Antibody design against a DUF2793 domain-containing protein from Hahella

Target sequence: MSARTDPNLGLNYGWSTGESGWAAGMDANLKRLGALVGLSVKGRHTSAPPATAQEGDRYLIPVNATGEWENKAGQVAVRIQNAWDYYTPQTGWLCFVEEEARLCAYTGTDWSAGVSL

Starting antibody Fv, numbered sequentially along each chain: VH: DVQLQESGPSLVKPSQTLSLTCSVTGDSITSYNWSWIRKFPGNRLEYMGYVYNKGNAYYNPSLKSRISITRDTSKNQYYLDLNSVTTEDTATYYCANAAGDYWGQGTLVTVSA VL: DIVLTQSPATLSVTPGNSVSLSCRASQSVYLQLHWYQQKSHESPRLLIKYAKERVSGIPSRFRGRGRGTRFRLSINSVETEDFGMYFCQQILESPLTFGGGTKLEIK

Predicted structure:
């Protein structure tokens, strides 16, 4: 549907005038923006997908995670549409970790220890 | 608008299976994770287990050999089966979503000969 | 299992006064703790999620504090409808255990 994908966030753009079917690409953009703009996570010490998660809850997946989160350490997990969406961070992404009250950055290999706010 | 209602027997004999139904209205049961919680005389709450929206379940280890939580998406219901009950299983049983936003009214189940 | 210890077991208060209820965890649960209210003959009602976030519709007189192993629920200027049982629940790991409860009663 989209003609192009942006190299920084992976957003779809460049549809032709009058092109049908663009709504799916736009919906994917909106979900991605909603997940990542103003990124704030409940925590980074939850080792398995919490059964208690509500729509919109976000987590940083820790090392040694289990269940559906197995082998996804470092990714951002977002509870949306009754499922988990996963986003792999890129260097320089910022994330507020609510359970620690810290602003953290992705360094390219891991999320930093962060700065207390 | 999500509403939950427990149904089932109020009296069960020792050694039998306690079977309860939670009927969900206002949304599909695939929209949430669902749980069973019971409250003993003396106000102690016990989290019995939950079923994920994909159908897999987790059980409290204290009950794991006796408990089954299942669902029927076509009826929009989920179920508790607790085998080999004793008088110590007398409690008020609640269905609830796992996040804790929606609870049934509770049903008292007495286990007695 | 993570054990949650609530204190006091019973708290008597005159309406209009403020109270603070305690919940202590046997190990850190970070902010992964909920508070519930249960009045006589009612189902539990979620008040506070993630230690400090009031659920929509919960009056601002309810306030959650704490992290790690020590948590408190404050009720400023207790109203007559606030009497009943209060439970904490940890949501960090299964089984999702509850505290033993605090009964808030009229003095």
């Amino acid at each position: 549907m989209s003609a192009r994908t942006d190299p920084n966030l992976g957003l779809n753009y460049g549809w032709s005038t009058g092109e049908s079917g663009w709504a799916a690409g736009m919906d994917a953009n909106l979900k991605r923006l909603g997940a990542l703009v103003g990124l704030s996570v409940k925590g980074r010490h939850t080792s398995a997908p919490p059964a208690t998660a509500q729509e919109g809850d976000r987590y940083l997946i820790p090392v040694n995670a289990t269940g559906e989160w197995e082998n996804k350490a470092g990714q951002v997990a977002v509870r949306i549409q009754n499922a988990w969406d996963y986003y792999t961070p890129q260097t320089g992404w910022l994330c507020f970790v609510e359970e620690e009250a810290r602003l953290c950055a992705y360094t390219g290999t891991d999320w930093s220890a962060g700065v207390s706010l | 608008d999500v509403q939950l209602q427990e149904s089932g027997p109020s009296l069960v004999k020792p050694s039998q299976t306690l079977s309860l139904t939670c009927s969900v209205t206002g949304d599909s049961i695939t929209s949430y994770n669902w749980s069973w919680i019971r409250k003993f005389p003396g106000n102690r709450l016990e989290y019995m287990g939950y079923v994920y929206n994909k159908g897999n379940a987790y059980y409290n280890p204290s009950l794991k050999s006796r408990i089954s939580i299942t669902r029927d998406t076509s009826k929009n219901q989920y179920y508790l089966d607790l085998n080999s009950v004793t008088t110590e299983d007398t409690a008020t049983y609640y269905c609830a979503n796992a996040a804790g936003d929606y609870w049934g009214q509770g049903t008292l189940v007495t286990v007695s000969a | 299992d993570i054990v949650l210890t609530q204190s006091p077991a019973t708290l008597s208060v005159t309406p209009g006064n403020s109270v603070s209820l305690s919940c202590r965890a046997s190990q850190s649960v970070y902010l992964q703790l909920h508070w519930y209210q249960q009045k006589s003959h009612e189902s539990p009602r979620l008040l506070i999620k993630y230690a400090k976030e009031r659920v929509s519709g919960i009056p601002s007189r309810f306030r959650g504090r704490g992290r790690g192993t020590r948590f408190r629920l404050s009720i400023n200027s207790v109203e007559t409808e606030d009497f009943g049982m209060y439970f904490c629940q940890q949501i960090l790991e299964s089984p999702l255990t509850f505290g033993g409860g605090t009964k808030l009663e009229i003095k």

All structures and outcomes here are computed predictions, and none has been tested by experiment.

1. How does heavy-chain Ser31Tyr + light-chain Tyr50Phe compare with the starting design? Prediction: It ranks far better and becomes the parent, the design on which further mutations are made. In CDR-H1, Ser31 only grazes target Asn82, whereas Tyr31 makes a backbone hydrogen bond to it. In CDR-L2, Phe50 still rests against target Lys42 but gives up the tyrosine's hydrogen bonds to target Asp57 and Tyr59. Light-chain Gln32 also gains a hydrogen bond to the backbone of target Lys42, and light-chain Leu92 settles against target His45. This design alone cannot divide the credit between the two mutations.

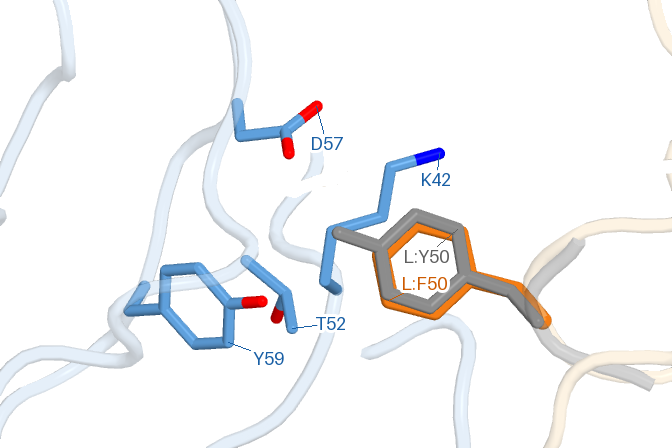
Light-chain Tyr50Phe beside target Lys42, Thr52, Asp57 and Tyr59, with the old side chain gray, the new one orange and target residues blue. Only one of the repeated predictions is pictured each time, with dashes for its possible hydrogen bonds; only those that persist from model to model count as bonds in the text.

2. What comes of heavy-chain Tyr31Lys + Asn53Thr + light-chain Leu96Asp? Prediction: The design ranks far worse, and the parent stays. Heavy-chain Tyr31 and, in CDR-H2, Asn53 both hydrogen-bond with target Asn82, but their replacements hardly reach it. Heavy-chain Thr30 loses its backbone bond to the same residue. Position 96, in CDR-L3, only brushes target Thr52 as either leucine or aspartate. Losing the bonds around Asn82 is a plausible cause, though no single mutation can be blamed.

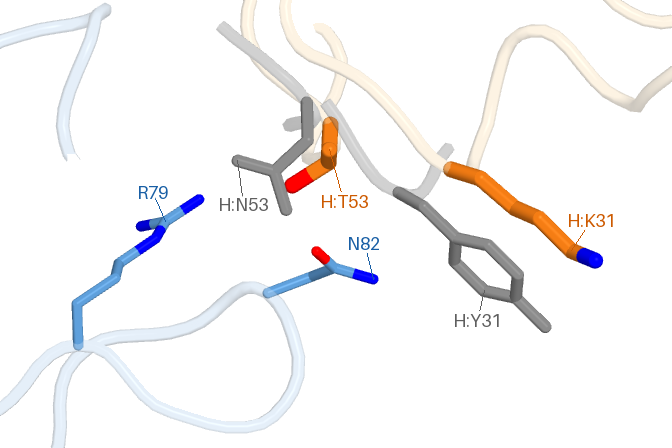
Heavy-chain Asn53Thr and Tyr31Lys near target Arg79 and Asn82.

3. What does heavy-chain Asn53Leu do by itself? Prediction: It ranks worse and is dropped. Asn53 lies against target Asn82 and hydrogen-bonds to its backbone. Leucine is similar in size but has no polar group on its side chain, and it makes only marginal contact. Light-chain Leu92 also comes away from target His45. The result suggests that this site needs the amide's hydrogen bonding more than its bulk.

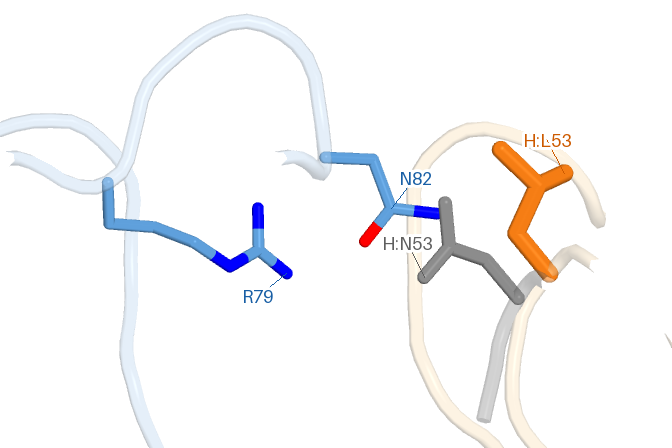
Heavy-chain Asn53Leu with target Arg79 and Asn82.

4. How does heavy-chain Ala98Tyr + Asp101Met, in CDR-H3, fare? Prediction: Far worse is how it ranks, so neither mutation is kept. In the parent, Ala98 fits against target Ala51 and Asp101 hydrogen-bonds to target Gln54. The variant cannot be placed reliably on the target, leaving its contacts unknown. A tyrosine may be too large for the alanine's space, and methionine is a poor substitute for a hydrogen-bonding carboxylate; either could be responsible.

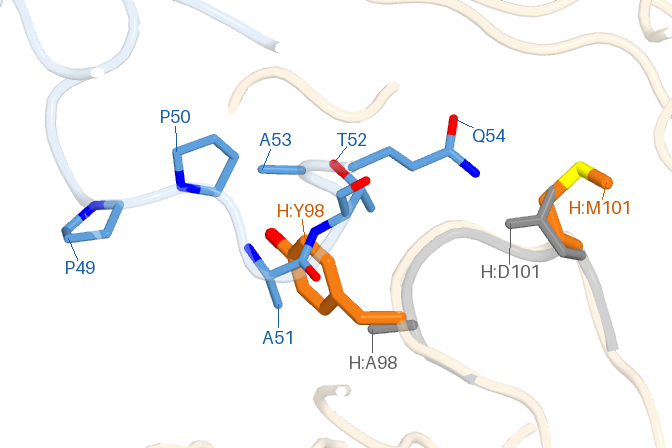
Heavy-chain Ala98Tyr and Asp101Met, laid onto the parent's pose, beside the target stretch from Pro49 to Gln54.

5. What is the effect of light-chain Leu31Arg, in CDR-L1? Prediction: This design ranks better and is the new parent. Leu31 simply leans on target Glu99. Arg31 keeps that contact and adds a hydrogen bond to the backbone of target Glu98. The target loop here has three glutamates in a row, so a long, positively charged side chain probably suits it, even though no salt bridge from the arginine appears.

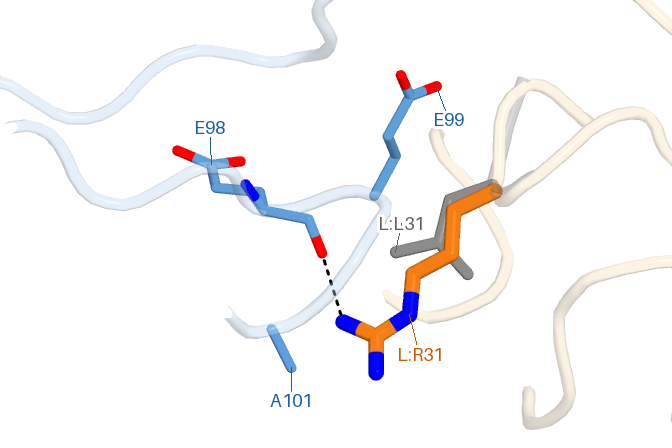
Light-chain Leu31Arg with target Glu98, Glu99 and Ala101.

6. How does heavy-chain Asn53Leu do in this new parent? Prediction: It again ranks worse and is set aside. Here Asn53 hydrogen-bonds to target Arg79 as well as to the backbone of target Asn82. Leucine loses both bonds, and the neighboring heavy-chain Lys54 loses its salt bridge to target Glu68. The same result in two backgrounds strengthens the case for asparagine.

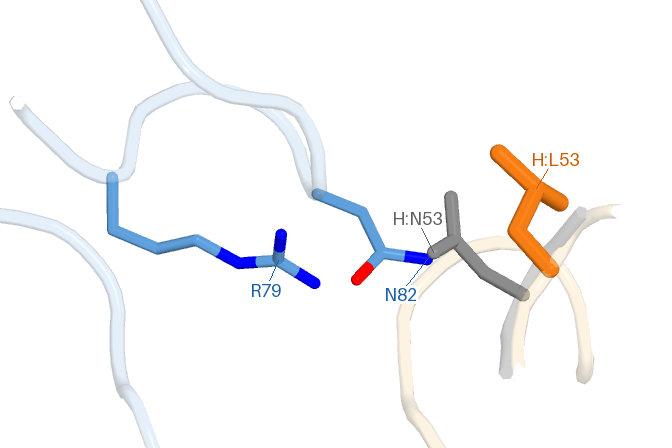
Heavy-chain Asn53Leu next to target Arg79 and Asn82.

7. What if light-chain Phe50Tyr restores the starting residue? Prediction: The reversion ranks worse, so Phe50 remains. Both rings lie against target Lys42, and the tyrosine hydroxyl recovers its hydrogen bonds to target Asp57 and Tyr59. Meanwhile, heavy-chain Asn53 loses its bond to target Arg79. Accommodating the hydroxyl may shift the antibody at a cost elsewhere. With this position isolated, phenylalanine is favored despite making fewer hydrogen bonds.

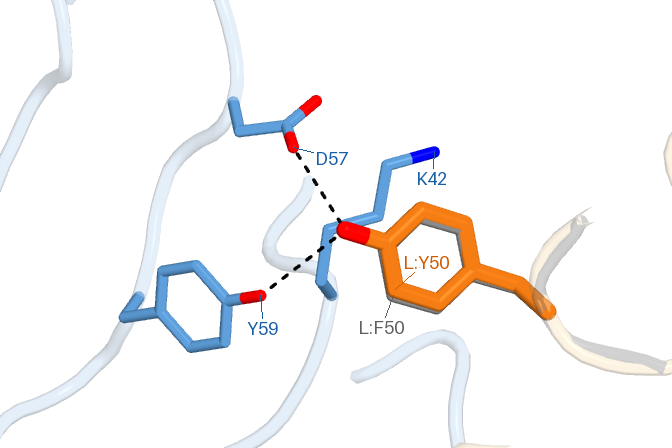
Light-chain Phe50Tyr among target Lys42, Asp57 and Tyr59.

8. Where does heavy-chain Tyr52Asn, in CDR-H2, place the design? Prediction: It ranks worse than the parent, which is retained. Tyr52 both covers target Ala51 and hydrogen-bonds to the backbone of target Pro49. Asn52 holds no lasting contact with the target, and light-chain Lys49 loses its bond to target Gln54. Asparagine can form hydrogen bonds, but it apparently lacks the reach and the broad ring needed here.

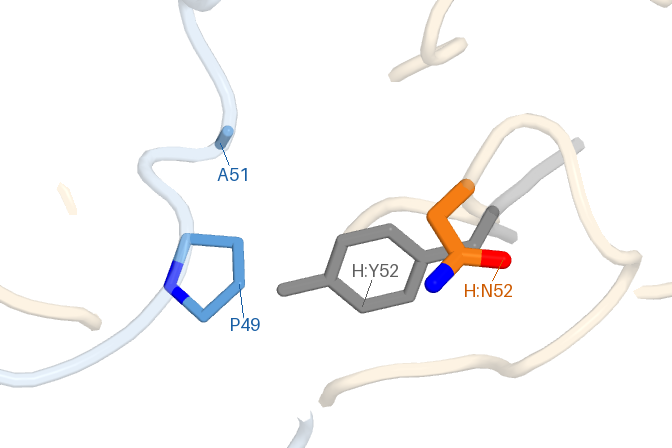
Heavy-chain Tyr52Asn with target Pro49 and Ala51.

9. What happens with light-chain Arg31Ile? Prediction: The design ranks far worse, and Arg31 is kept. Isoleucine touches target Glu98 and Glu99 but cannot replace the arginine's hydrogen bond or charge. The adjacent light-chain Gln32 trades its bonds to target Glu99 and the Lys42 backbone for one to target Thr46, and heavy-chain Asn53 lets go of target Arg79. Since leucine is also uncharged and leaves the Gln32 bonds intact, isoleucine's branching close to the backbone may add to the damage.

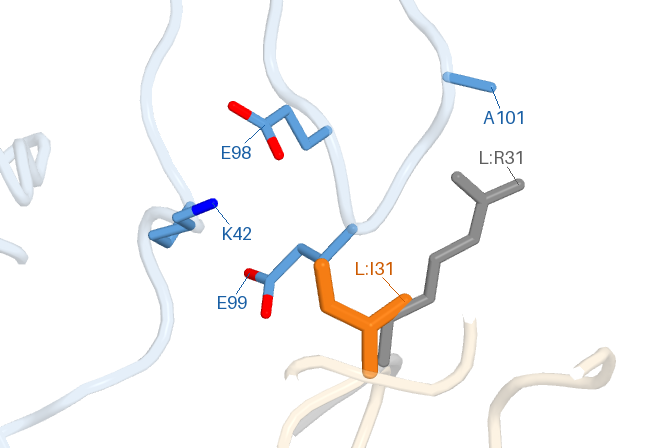
Light-chain Arg31Ile with target Lys42, Glu98, Glu99 and Ala101.

10. What does heavy-chain Tyr32Leu, in CDR-H1, bring? Prediction: It ranks about the same and is not carried forward. Tyr32 only skims target Asn82, and Leu32 has no consistent contact at all. The ring seems to contribute little to this interface.

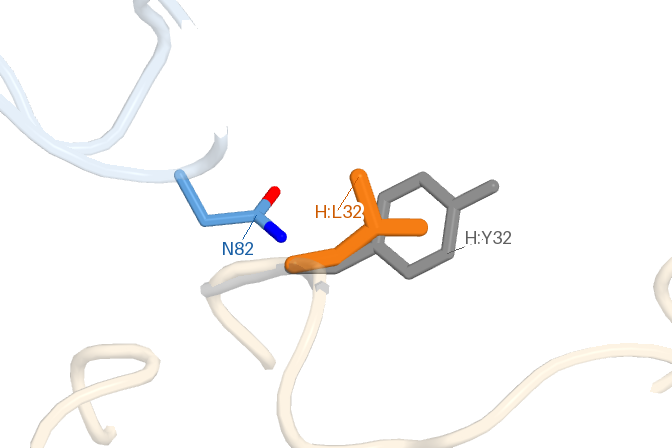
Heavy-chain Tyr32Leu near target Asn82.

11. How does heavy-chain Tyr31Thr + Tyr50His + Ala57Pro compare? Prediction: The combination ranks better, and all three mutations pass into the new parent. By now Tyr31 merely grazes target Asn82, as does Thr31. In CDR-H2, His50 sits against target Ala51 just as Tyr50 does, while position 57 has no stable target contact as alanine or proline. The contacts do not explain the gain. A smaller ring or a stiffer loop might help, but neither is tested alone.

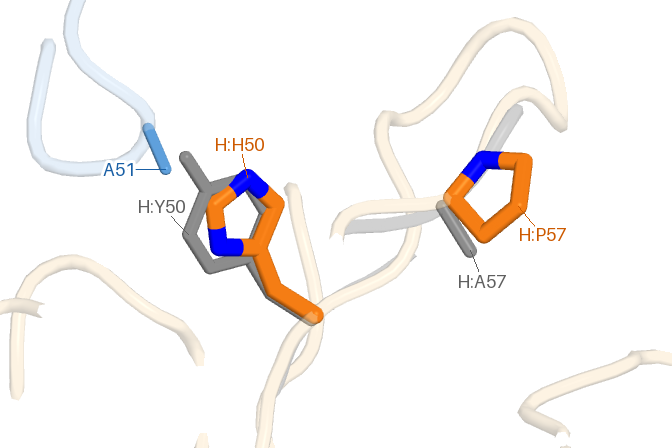
Heavy-chain Tyr50His and Ala57Pro, with target Ala51.

12. What follows from heavy-chain Tyr52Lys + Ala99Gly + light-chain Leu92Asp? Prediction: This one ranks far worse and is discarded. In the parent, heavy-chain Tyr52 holds target Pro49 and Ala51, Ala99 in CDR-H3 nestles against target Thr52 and Gln54, and Leu92 in CDR-L3 meets target His45. No dependable pose emerges for the variant. Each mutation removes a ring or nonpolar group that touches the target, so the losses may compound, but their shares are unknown.

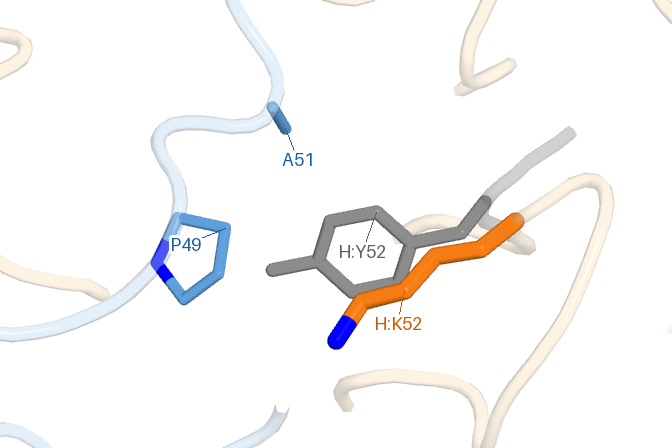
Heavy-chain Tyr52Lys, laid onto the parent's pose, beside target Pro49 and Ala51.

13. How does the design respond to light-chain Tyr30Gln, in CDR-L1? Prediction: It ranks far worse, so Tyr30 stays. The tyrosine lies against both target His45 and Glu99, spanning two loops. With glutamine, the antibody's position on the target becomes too uncertain to read contacts from. Because this is a lone mutation, it marks Tyr30 as important, probably for a flat, rigid surface that glutamine cannot supply.

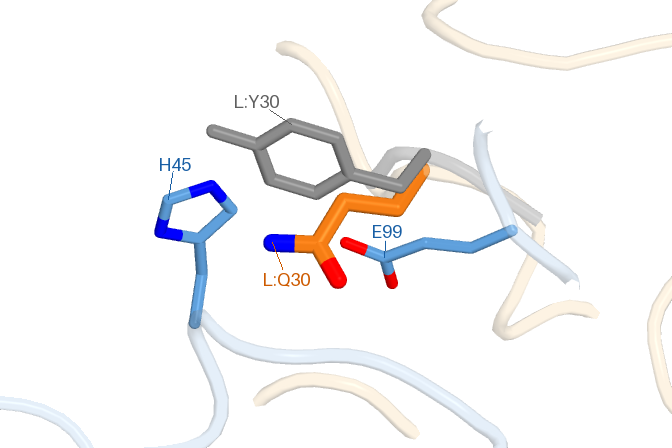
Light-chain Tyr30Gln with target His45 and Glu99.

14. What about light-chain Leu92Asn? Prediction: The mutation ranks worse and is left behind. Leu92 presses against target His45, while Asn92 keeps no regular contact. Light-chain Arg31 regains a bond to the backbone of target Glu98, missing in this parent, but heavy-chain Tyr52 loses its bond to the Pro49 backbone of the target. A nonpolar side chain appears to be the better partner for the histidine ring.

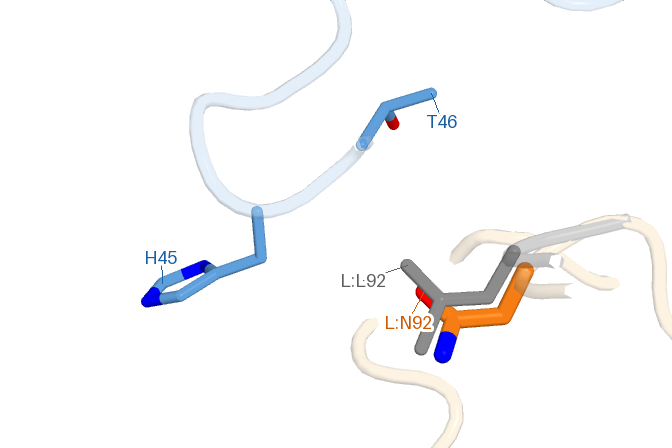
Light-chain Leu92Asn near target His45 and Thr46.

15. What does heavy-chain Thr31Val do? Prediction: The ranking is essentially unchanged, and the parent keeps Thr31. Valine has nearly the same shape, with a methyl in place of the hydroxyl, and it makes fuller contact with target Asn82. That contact brings no evident benefit, which suggests that the position accepts either a polar or a nonpolar residue of this size.

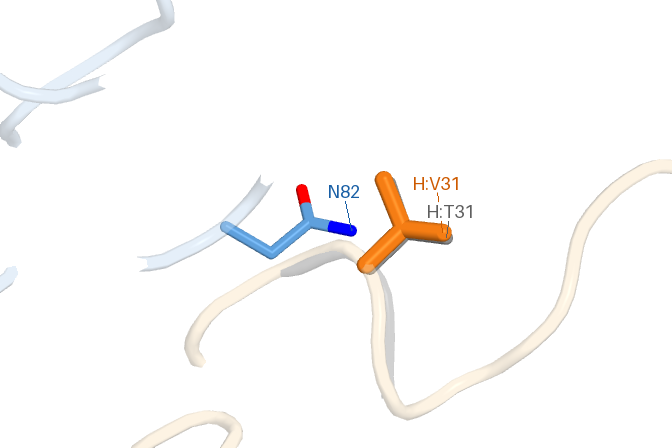
Heavy-chain Thr31Val beside target Asn82.

16. How does light-chain Arg31Leu + Leu92Lys turn out? Prediction: The pair ranks far worse and is not adopted. Leu31 still touches target Glu99 but takes a positive charge away from the acidic loop. Lys92 only brushes target His45 and Thr46, losing the leucine's close fit. Light-chain Arg67, in the framework, moves its backbone-directed hydrogen bond from target Glu100 to Glu99. Designs 5 and 14 suggest that both mutations could contribute.

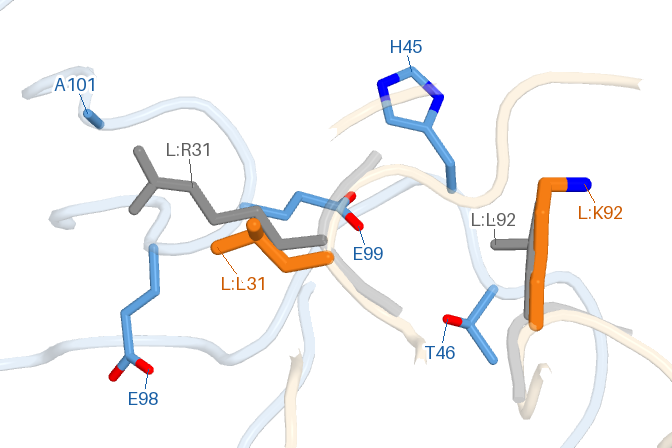
Light-chain Arg31Leu and Leu92Lys with target His45, Thr46, Glu98, Glu99 and Ala101.

The best design overall is design 11, which ranks far better than the start and has a confidently predicted interface. It carries heavy-chain Ser31Thr + Tyr50His + Ala57Pro and light-chain Leu31Arg + Tyr50Phe.

Final sequence: VH: DVQLQESGPSLVKPSQTLSLTCSVTGDSITTYNWSWIRKFPGNRLEYMGHVYNKGNPYYNPSLKSRISITRDTSKNQYYLDLNSVTTEDTATYYCANAAGDYWGQGTLVTVSA VL: DIVLTQSPATLSVTPGNSVSLSCRASQSVYRQLHWYQQKSHESPRLLIKFAKERVSGIPSRFRGRGRGTRFRLSINSVETEDFGMYFCQQILESPLTFGGGTKLEIK

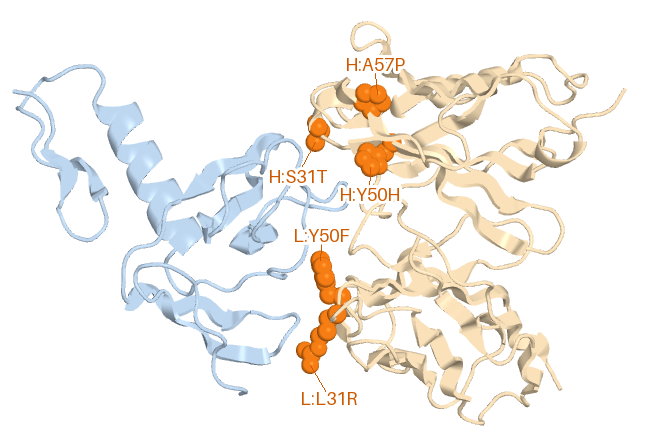
The whole final complex, with the target pale blue, the antibody pale orange and side chains that differ from the start as orange spheres.

What does this target want from a binder? Around target His45 and the acidic Glu98 to Glu100 loop, the predictions favor an aromatic ring at light-chain 30, arginine at 31 and a nonpolar leucine at 92, supported by hydrogen bonds from Gln32 and Arg67. Against target Lys42, they prefer phenylalanine to tyrosine at light-chain 50, with light-chain Glu53 supplying a salt bridge.

Along the target loop from Pro49 to Gln54, they favor tyrosine at heavy-chain 52. The small heavy-chain Ala98 and Ala99 and the hydrogen-bonding Asp101 also look worth keeping, although they are changed only in combinations. At target Arg79 and Asn82, the preferred partner is asparagine at heavy-chain 53, next to the salt bridge from heavy-chain Lys54 to target Glu68. Heavy-chain 31 and 32 allow some variation.

The predictions weigh against nonpolar side chains at light-chain 31 or heavy-chain 53, and against replacing the side chains at light-chain 30 and 92 or heavy-chain 52 with polar amides. They also caution against judging a mutation by its own hydrogen bonds, since a bond gained in one place can come with a loss across the interface.